Fitting a nanobody to DgyrCDS12192

How can one set of loops satisfy a helix and a strand at once? This site on DgyrCDS12192, a eumetazoan protein, mixes hydrophobic patches with charged side chains and exposed backbone. A binder that covers it must repay the polar groups for the water they lose.

Target: MADSITVYYTSVSSDMQLKHKQTYILNILESKKIDFTVVDIAVEPEAKEKMREILENPKAIPPQLCKGDVYLGDYEAFYDAVENSELNTFLRL

Starting nanobody: QVQLVESGGGLAQAGGSLRLSCAASGRISDGNPMAWFRQPPGKEREFVAAGIFAIDFTYYADSVKGRFTISRDNAKNTVYLQMNSLKPEDTAVYYCAANTGSRWRSRGDFDYWGQGTQVTVSS

Modelled complex:
Amino acid sequence: MADSITVYYTSVSSDMQLKHKQTYILNILESKKIDFTVVDIAVEPEAKEKMREILENPKAIPPQLCKGDVYLGDYEAFYDAVENSELNTFLRL
Amino acid sequence: QVQLVESGGGLAQAGGSLRLSCAASGRISDGNPMAWFRQPPGKEREFVAAGIFAIDFTYYADSVKGRFTISRDNAKNTVYLQMNSLKPEDTAVYYCAANTGSRWRSRGDFDYWGQGTQVTVSS
């Protein structure tokens, strides 16, 4: 299993809140020098199915954070972890 | 096939500005990550800036933060590097880079590279 953090996201959306959530996550990860991989589910339909399989939620939408096949959380969970200074625990670092 | 062509390099004075352009052809969109790297004389190629413009995500090497800005003109399929407050240590060959796949590792390698454009900053 890969131990890298994967951010599932979409490059195709008219939802400005969704765009903001995706950018917030990536900005925080980059500012803290945390290695990650992004996966664009608009370009890779199999990745959307993989994301939904990991989450066990057929209606899941990006952004979503995983570590290998382990679900870490969504934007709200990520945001709460940042606000509570628990990001490393949240990302299982 | 993707082709990347840099332009806009040249000679600048310290404290001056230059704007580099990278014209992309082939299957590149604002959802694909694009980046600038540079190779100073006698040194290894190093990261400068990158972005995924469809989601307004950009990031920079610490040495250029606040001085350089990466941006994109979607109509021309062109990425820019605005370089302000230039220093002699910014002297390098600047390369444009891009990926076309659905996956991209932060701080990872890029699949496509331009031929480079020389930037020389004198004191």
């Amino acid at each position: 299993m890969a131990d890298s953090i994967t951010v599932y996201y979409t490059s195709v959306s008219s939802d400005m809140q969704l765009k903001h959530k995706q950018t917030y996550i990536l900005n925080i990860l980059e500012s803290k020098k945390i290695d990650f991989t992004v996966v664009d589910i608009a370009v890779e339909p199999e990745a959307k199915e993989k994301m939904r399989e990991i989450l066990e939620n057929p209606k899941a939408i990006p952004p979503q954070l995983c570590k290998g096949d382990v679900y870490l959380g969504d934007y709200e969970a990520f945001y709460d972890a940042v606000e509570n200074s628990e990001l490393n625990t949240f990302l299982r670092l | 096939q993707v082709q990347l062509v840099e332009s806009g390099g040249g000679l600048a004075q310290a404290g001056g500005s230059l704007r580099l352009s990278c014209a992309a052809s082939g299957r590149i969109s604002d959802g694909n990550p694009m980046a600038w790297f540079r190779q100073p004389p006698g040194k290894e190629r190093e990261f400068v800036a990158a972005g995924i413009f469809a989601i307004d995500f950009t990031y920079y090497a610490d040495s250029v933060k606040g001085r350089f800005t990466i941006s994109r003109d979607n109509a021309k399929n062109t990425v820019y590097l605005q370089m302000n407050s230039l220093k002699p240590e910014d002297t390098a060959v600047y390369y444009c880079a891009a990926n076309t796949g659905s996956r991209w590792r932060s701080r990872g390698d890029f699949d496509y590279w331009g031929q480079g454009t020389q930037v020389t900053v004198s004191s």

All structures and binding effects here are computed, with none measured at the bench. Numbering runs sequentially along each chain instead of following an antibody scheme. Every change is in the binder, and each mutant is compared with the parent sequence, the best design up to that point.

Problem: Binder Thr58 grazes target Asn27. Binder Ser102, in CDR3, pairs its backbone with target Asp40, rests on Val43 and Glu44, and hydrogen-bonds to Glu44. Judge Thr58→Lys/Ser102→Lys: does predicted binding drop?

Solution: Yes, it drops. Lys58 still only grazes Asn27, while Lys102 loses the hydrogen bonds and scarcely reaches the target. A long side chain may fit poorly at 102, although neither change is tested alone.

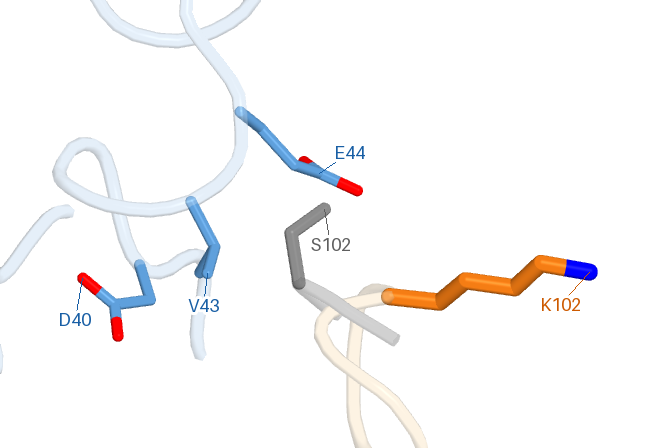
Ser102→Lys near target Asp40, Val43 and Glu44, with the old side chain gray, the new one orange and target residues blue. Dashes in these pictures mark polar contacts in a single prediction; the discussion ignores those that don't recur across predictions.

Problem: Binder Ile55, in CDR2, lies against target Tyr9 and hydrogen-bonds through its backbone to Thr23. Ser102 pairs with target Asp40. Is Ile55→Asn/Ser102→Leu an upgrade?

Solution: No, a large predicted downgrade, with no reliable placement on the target. Losing hydrophobic contact at 55 or crowding 102 could each be responsible.

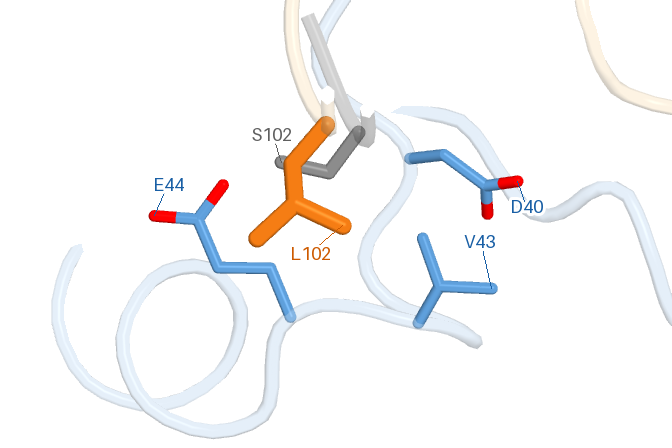
Ser102→Leu near target Asp40, Val43 and Glu44.

Problem: In CDR2, Asp56 brushes target Lys19 and Thr23, and Phe57 sits on the target helix at Leu26 and Asn27. Would Asp56→Leu/Phe57→Leu bind any differently from the parent sequence?

Solution: Yes, far more weakly in the prediction, and its position is uncertain. Leucine may be a poor substitute for a flat ring, but the lost charge at 56 could also matter.

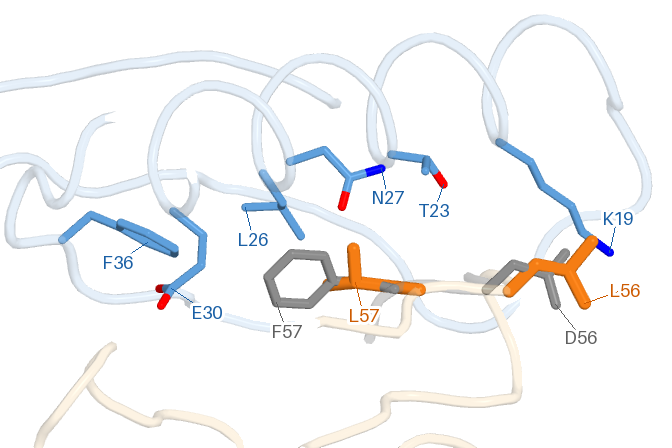
Asp56→Leu/Phe57→Leu near target Lys19, Thr23, Leu26 and Asn27.

Problem: Binder Phe57 covers target Leu26 and Asn27, while Ser106 in CDR3 hydrogen-bonds to the backbone of target Phe36. Judge Phe57→Tyr/Ser106→Leu: does modelled binding drop?

Solution: No, it climbs, and this mutant becomes the parent sequence. Tyr57 adds contact with target Thr23, and Leu106 trades its hydrogen bonds for packing against Glu30. Salt bridges form from binder Asp56 to target Lys19 and from binder Arg105 to target Asp35. Extra packing may help, though this pair alone cannot assign the credit.

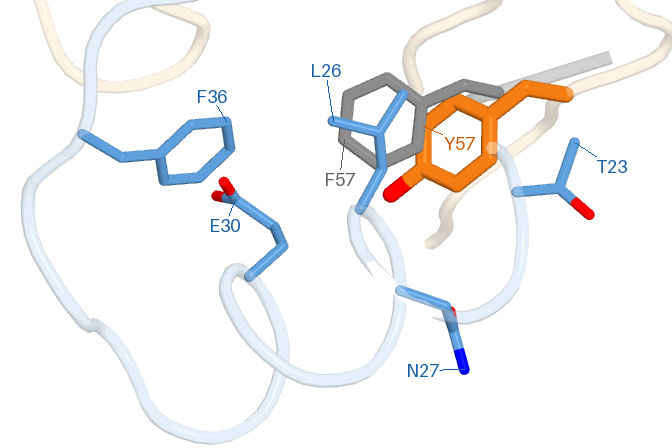
Phe57→Tyr near target Thr23, Leu26 and Asn27.

Problem: Binder Ile55 now touches target Tyr9 and Thr23, and Tyr57 spans Thr23, Leu26 and Asn27. Is Ile55→Phe/Tyr57→Pro an upgrade?

Solution: No, a predicted downgrade. Phe55 spreads over target Tyr9, Thr10, Ser11 and Lys19, but Pro57 hardly meets the helix, and binder Gly31 loses its hydrogen bond to Tyr9. The new contacts apparently fail to cover these losses.

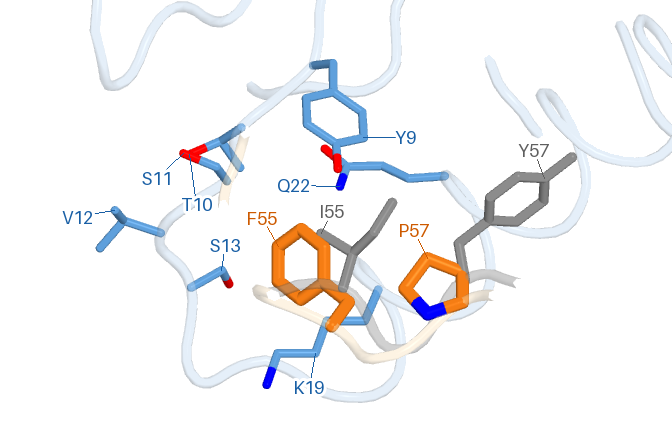
Ile55→Phe/Tyr57→Pro with target Tyr9, Thr10, Ser11 and Lys19.

Problem: Binder Ser102 pairs with the backbone of target Asp40 and hydrogen-bonds to Glu44. Would Ser102→Ala bind any differently?

Solution: No, essentially no differently in the prediction, and the parent sequence stays. Ala102 keeps the pairing and the packing on Val43 and Glu44, giving up only the bond to Glu44. The hydroxyl therefore seems dispensable.

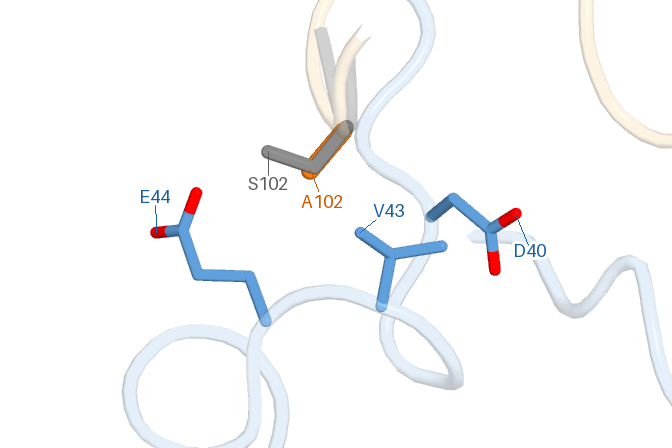
Ser102→Ala near target Asp40, Val43 and Glu44.

Problem: In CDR3, Arg105 forms a salt bridge with target Asp35 and lies on Thr37, while Leu106 leans on target Glu30. Judge Arg105→Leu/Leu106→Trp: does predicted binding drop?

Solution: Yes, steeply, with no dependable binding geometry. Leucine cannot balance the charge of Asp35, and tryptophan may be too bulky at 106.

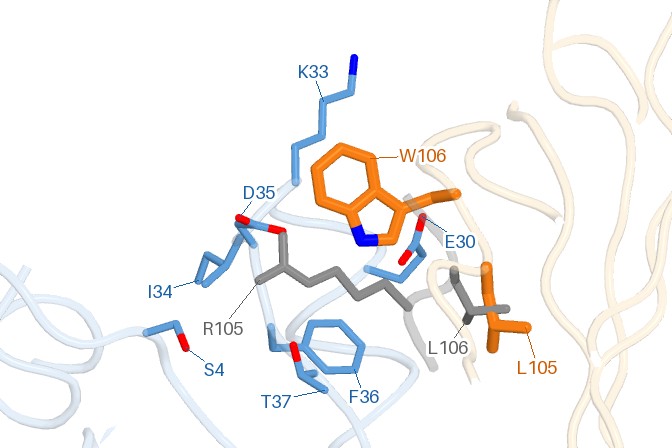
Arg105→Leu/Leu106→Trp overlaid on the parent complex, near target Glu30, Asp35 and Thr37.

Problem: The ring of binder Tyr57 lies across target Thr23, Leu26 and Asn27. Is Tyr57→Gln an upgrade?

Solution: No, a modelled downgrade. Gln57 keeps Thr23 and hydrogen-bonds to Asn27, but leaves Leu26. A polar bond that water could also supply is probably poor payment for uncovering a leucine.

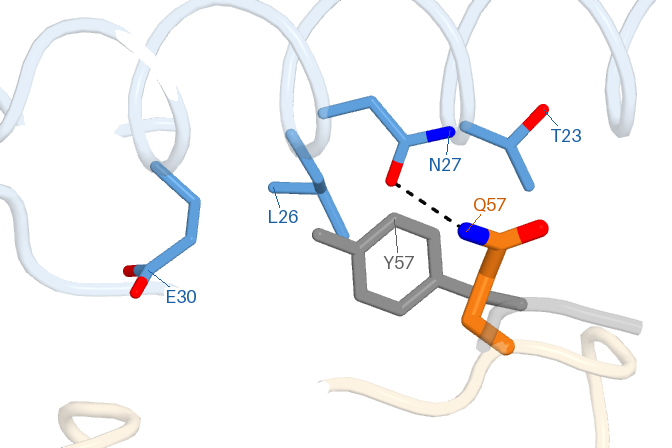
Tyr57→Gln near target Thr23, Leu26 and Asn27.

Problem: Binder Arg105 pairs its charge with target Asp35 and rests on Thr37. Would Arg105→Trp bind any differently?

Solution: Yes, it is predicted to bind more weakly. Trp105 lies against target Asp35 and Phe36 but makes no salt bridge. This acidic spot seems to prefer a positive partner to a large ring.

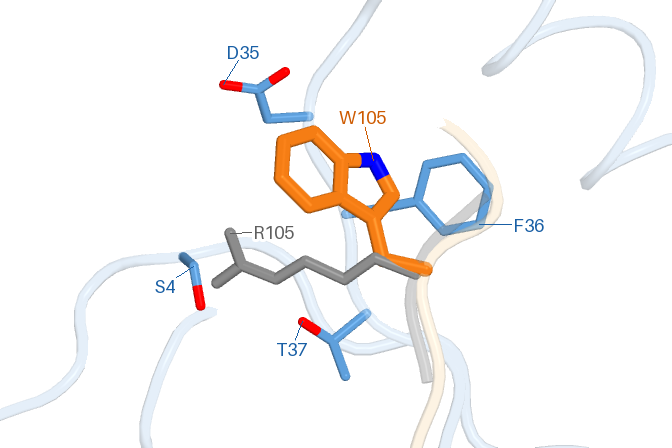
Arg105→Trp near target Asp35, Phe36 and Thr37.

Problem: Binder Gly31, in CDR1, makes a backbone hydrogen bond to target Tyr9, and Tyr57 covers the target helix around Leu26. Judge Gly31→Leu/Tyr57→Arg: does computed binding drop?

Solution: Yes, sharply, and the binder cannot be placed with confidence. Leucine may restrict a loop shape that glycine allows, while arginine brings charge to a hydrophobic contact. Either could do the damage.

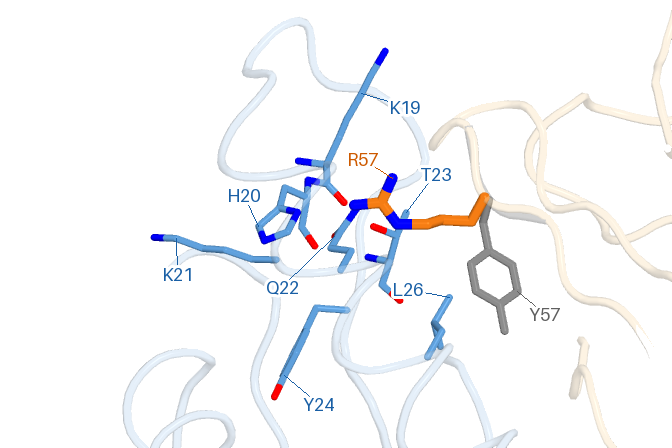
Tyr57→Arg overlaid on the parent complex, near target Lys19, Thr23 and Leu26.

Problem: Binder Ala54, in CDR2, touches target Ser11. Arg103, in CDR3, lies on target Val39 and forms a salt bridge with Glu44. Is Ala54→Thr/Arg103→Gly an upgrade?

Solution: No, a severe predicted downgrade. Thr54 still touches Ser11. Gly103 gains a backbone bond to target Val38 but loses both arginine contacts, and binder Ser102 comes unpaired from Asp40. A loosened CDR3 is a plausible cause, though the threonine is not ruled out.

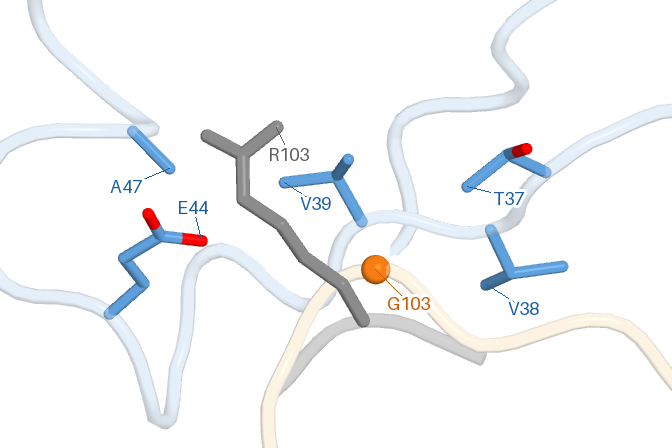
Arg103→Gly near target Val38, Val39 and Glu44.

Problem: Binder Tyr57 rests on target Thr23, Leu26 and Asn27. Would Tyr57→Phe bind any differently?

Solution: Yes, more strongly in the prediction, making this the parent sequence. Phe57 covers the same residues, and the salt bridge from binder Asp56 to target Lys19 disappears. The contacts do not explain the gain, although burying a hydroxyl may carry a cost. Only Ser106→Leu now separates this design from the start, so the leucine earns credit for the earlier improvement.

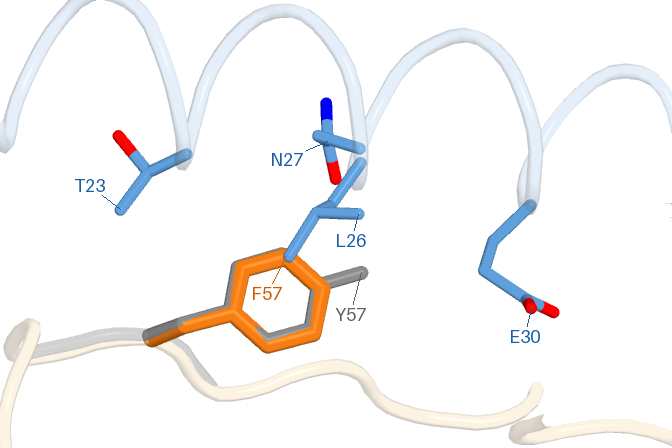
Tyr57→Phe near target Thr23, Leu26 and Asn27.

Problem: Binder Phe57 covers the target helix around Leu26. Its CDR2 neighbor Tyr59 lies on target Glu30 and Ser31 and hydrogen-bonds to the Glu30 backbone. Judge Phe57→Asp/Tyr59→Asn: does predicted binding drop?

Solution: Yes, heavily, leaving no trustworthy model of the complex. Replacing both rings with short polar groups probably removes much of the hold on the helix.

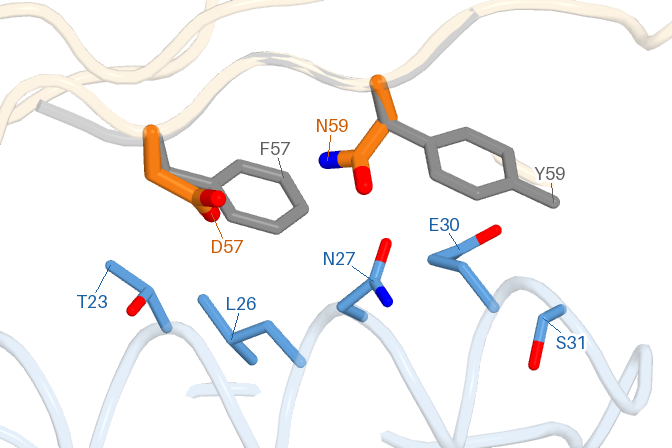
Phe57→Asp/Tyr59→Asn overlaid on the parent complex, near target Leu26, Asn27 and Glu30.

Problem: Binder Trp104, in CDR3, touches target Tyr9 and Val38 and pairs with the Val38 backbone. Leu106 leans on target Glu30. Is Trp104→Pro/Leu106→Ser an upgrade?

Solution: No, a major predicted downgrade, with the docking left uncertain. Proline lacks both an aromatic ring and a backbone NH for strand pairing. Serine also undoes a helpful change, so the blame may be shared.

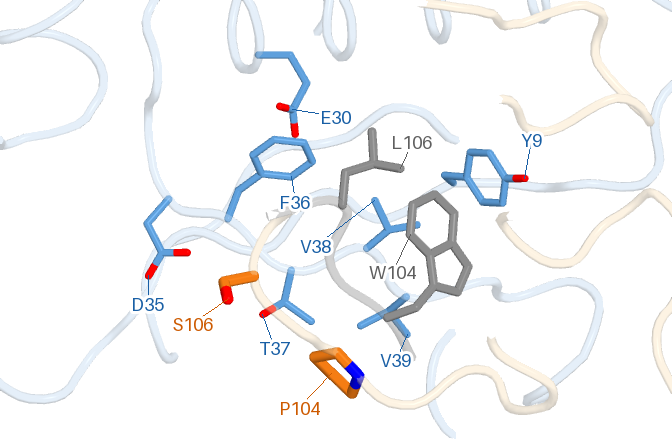
Trp104→Pro/Leu106→Ser overlaid on the parent complex, near target Tyr9, Glu30 and Val38.

Problem: Binder Ile52, in CDR2, makes only glancing contact with target Tyr9 and Leu26. Would Ile52→Arg bind any differently?

Solution: Yes, far more weakly in the model. Arg52 finds no lasting partner, binder Gly31 loses its bond to Tyr9, and binder Ile55 leaves Thr23. A long, charged side chain in these hydrophobic surroundings probably unsettles the nearby loops.

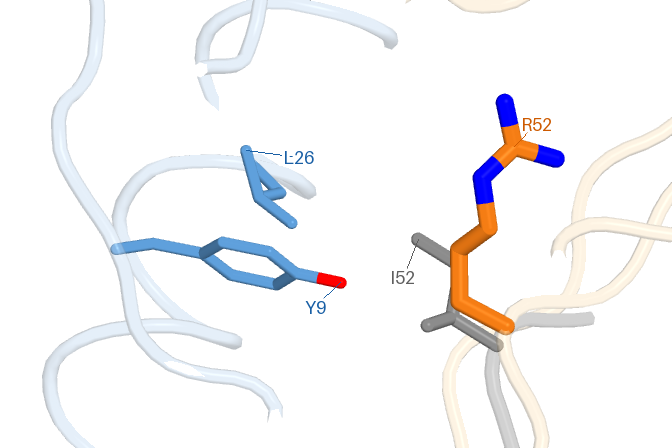
Ile52→Arg near target Tyr9 and Leu26.

Problem: Binder Arg103 lies on target Val39 and forms a salt bridge with Glu44. Arg107, also in CDR3, forms one with target Glu30, hydrogen-bonds to its backbone and sits against the like-charged Lys33. Judge Arg103→Asp/Arg107→Phe: does predicted binding drop?

Solution: Yes, greatly, and no convincing placement emerges. Neither replacement can form the old salt bridge, and Asp103 would likely repel Glu44. Their separate costs are unknown.

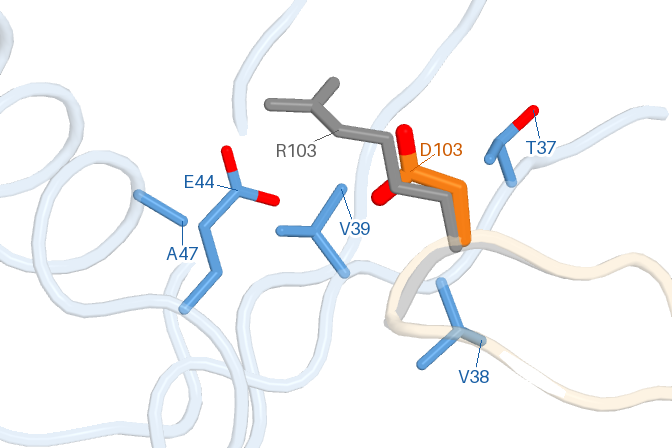
Arg103→Asp overlaid on the parent complex, near target Val39 and Glu44.

Problem: Binder Phe57 spans target Thr23, Leu26 and Asn27. Is Phe57→Arg an upgrade?

Solution: No, a large computed downgrade. Arg57 retains only Thr23, and new contacts between binder Tyr59 and target Asn27 do not compensate. As with glutamine, uncovering Leu26 is the likely cost.

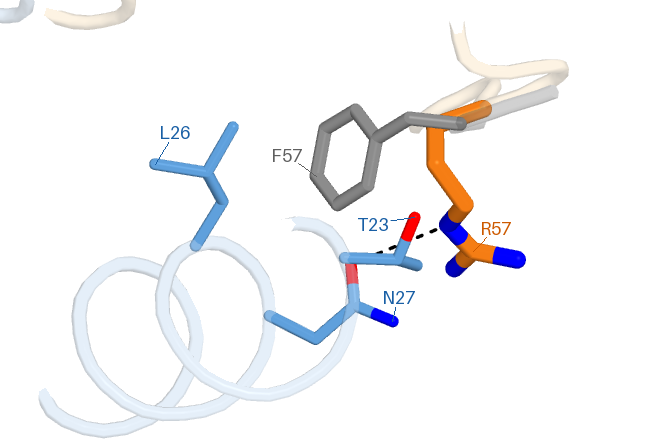
Phe57→Arg near target Thr23, Leu26 and Asn27.

Problem: Binder Tyr59 rests on target Glu30 and Ser31, while Ser102 pairs with target Asp40 and hydrogen-bonds to Glu44. Would Tyr59→Ser/Ser102→Asp bind any differently?

Solution: Yes, much more weakly in the prediction. Ser59 hydrogen-bonds to Glu30 but loses the ring's packing. Asp102 keeps the backbone pairing yet sets a negative charge beside two target acids, and binder Arg103 loses its salt bridge. Both changes may contribute.

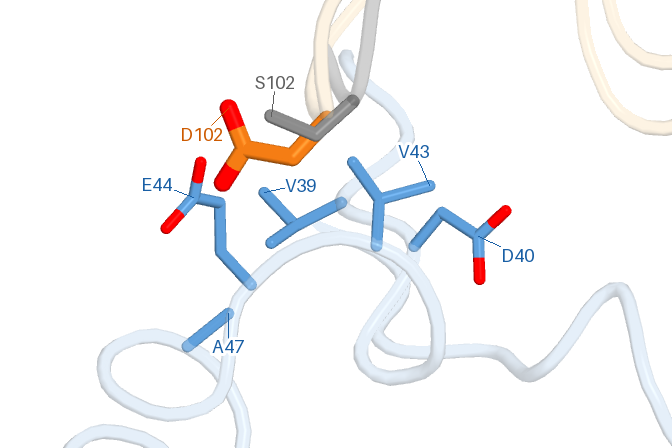
Ser102→Asp near target Asp40, Val43 and Glu44.

Problem: Binder Ser102 meets target Asp40, Val43 and Glu44, and Trp104 touches target Tyr9 while pairing with Val38. Judge Ser102→Gly/Trp104→Tyr: does predicted binding drop?

Solution: No, it climbs, and both changes are kept. Gly102 still pairs with Asp40 and bonds to Glu44 through its backbone. Tyr104 holds Val38 and hydrogen-bonds to Tyr9. Binder Ala54 gains a backbone bond to target Lys19, while the bond from binder Gly31 to Tyr9 and the Arg103 salt bridge vanish. Smaller residues may let the loops settle closer, but neither change is isolated.

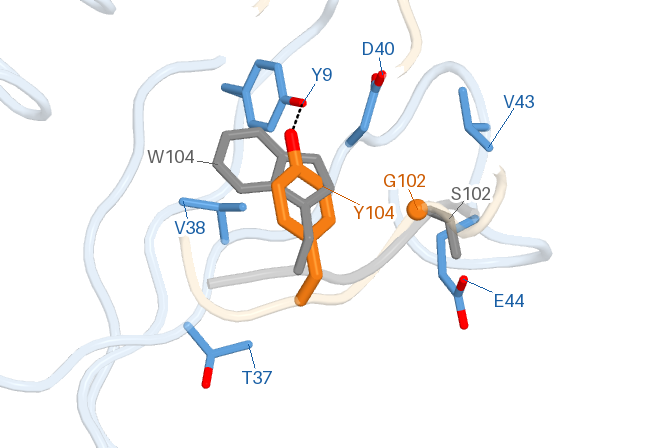
Ser102→Gly/Trp104→Tyr near target Tyr9, Val38, Asp40 and Glu44.

That mutant is the best design overall. It carries Ser102→Gly/Trp104→Tyr/Ser106→Leu, has a confidently modelled interface, and is predicted to bind far better than the start.

Final nanobody: QVQLVESGGGLAQAGGSLRLSCAASGRISDGNPMAWFRQPPGKEREFVAAGIFAIDFTYYADSVKGRFTISRDNAKNTVYLQMNSLKPEDTAVYYCAANTGGRYRLRGDFDYWGQGTQVTVSS

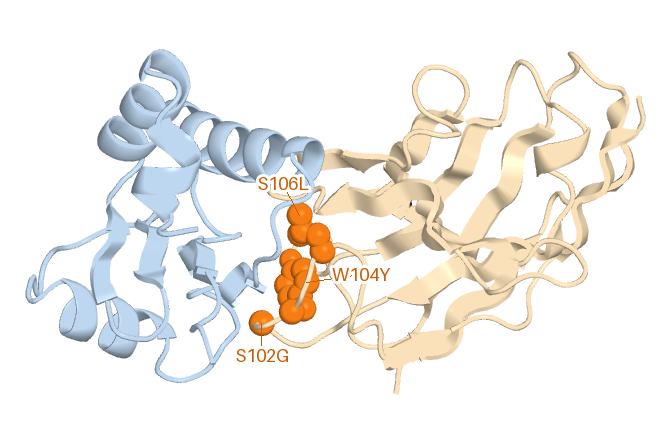
The final complex, with the target pale blue, the binder pale orange and side chains that differ from the start as orange spheres.

What does this target want? On its helix, the predictions favor phenylalanine at binder position 57, over Thr23, Leu26 and Asn27. They also favor leucine at 106, which ends up against target Glu30, Phe36 and Val38. The best design keeps binder Tyr59 on Glu30, and the hydrophobic Ile52 and Ile55 on target Tyr9.

Along the target strand, the predictions favor backbone pairing with Asp40 and Val38, using a small, uncharged residue at binder 102 and an aromatic one at 104. Binder Arg105 and Arg107 complement target Asp35 and Glu30, and framework Asp62 meets target Lys33. Binder Arg103 stays on target Val39, though its salt bridge appears optional.

The clearest things to avoid, according to the predictions, are arginine at binder 52, glutamine or arginine at 57, and tryptophan in place of Arg105. Bulk or charge at 102, proline at 104 and loss of the ring at 59 also look unfavorable, but that evidence comes only from paired changes.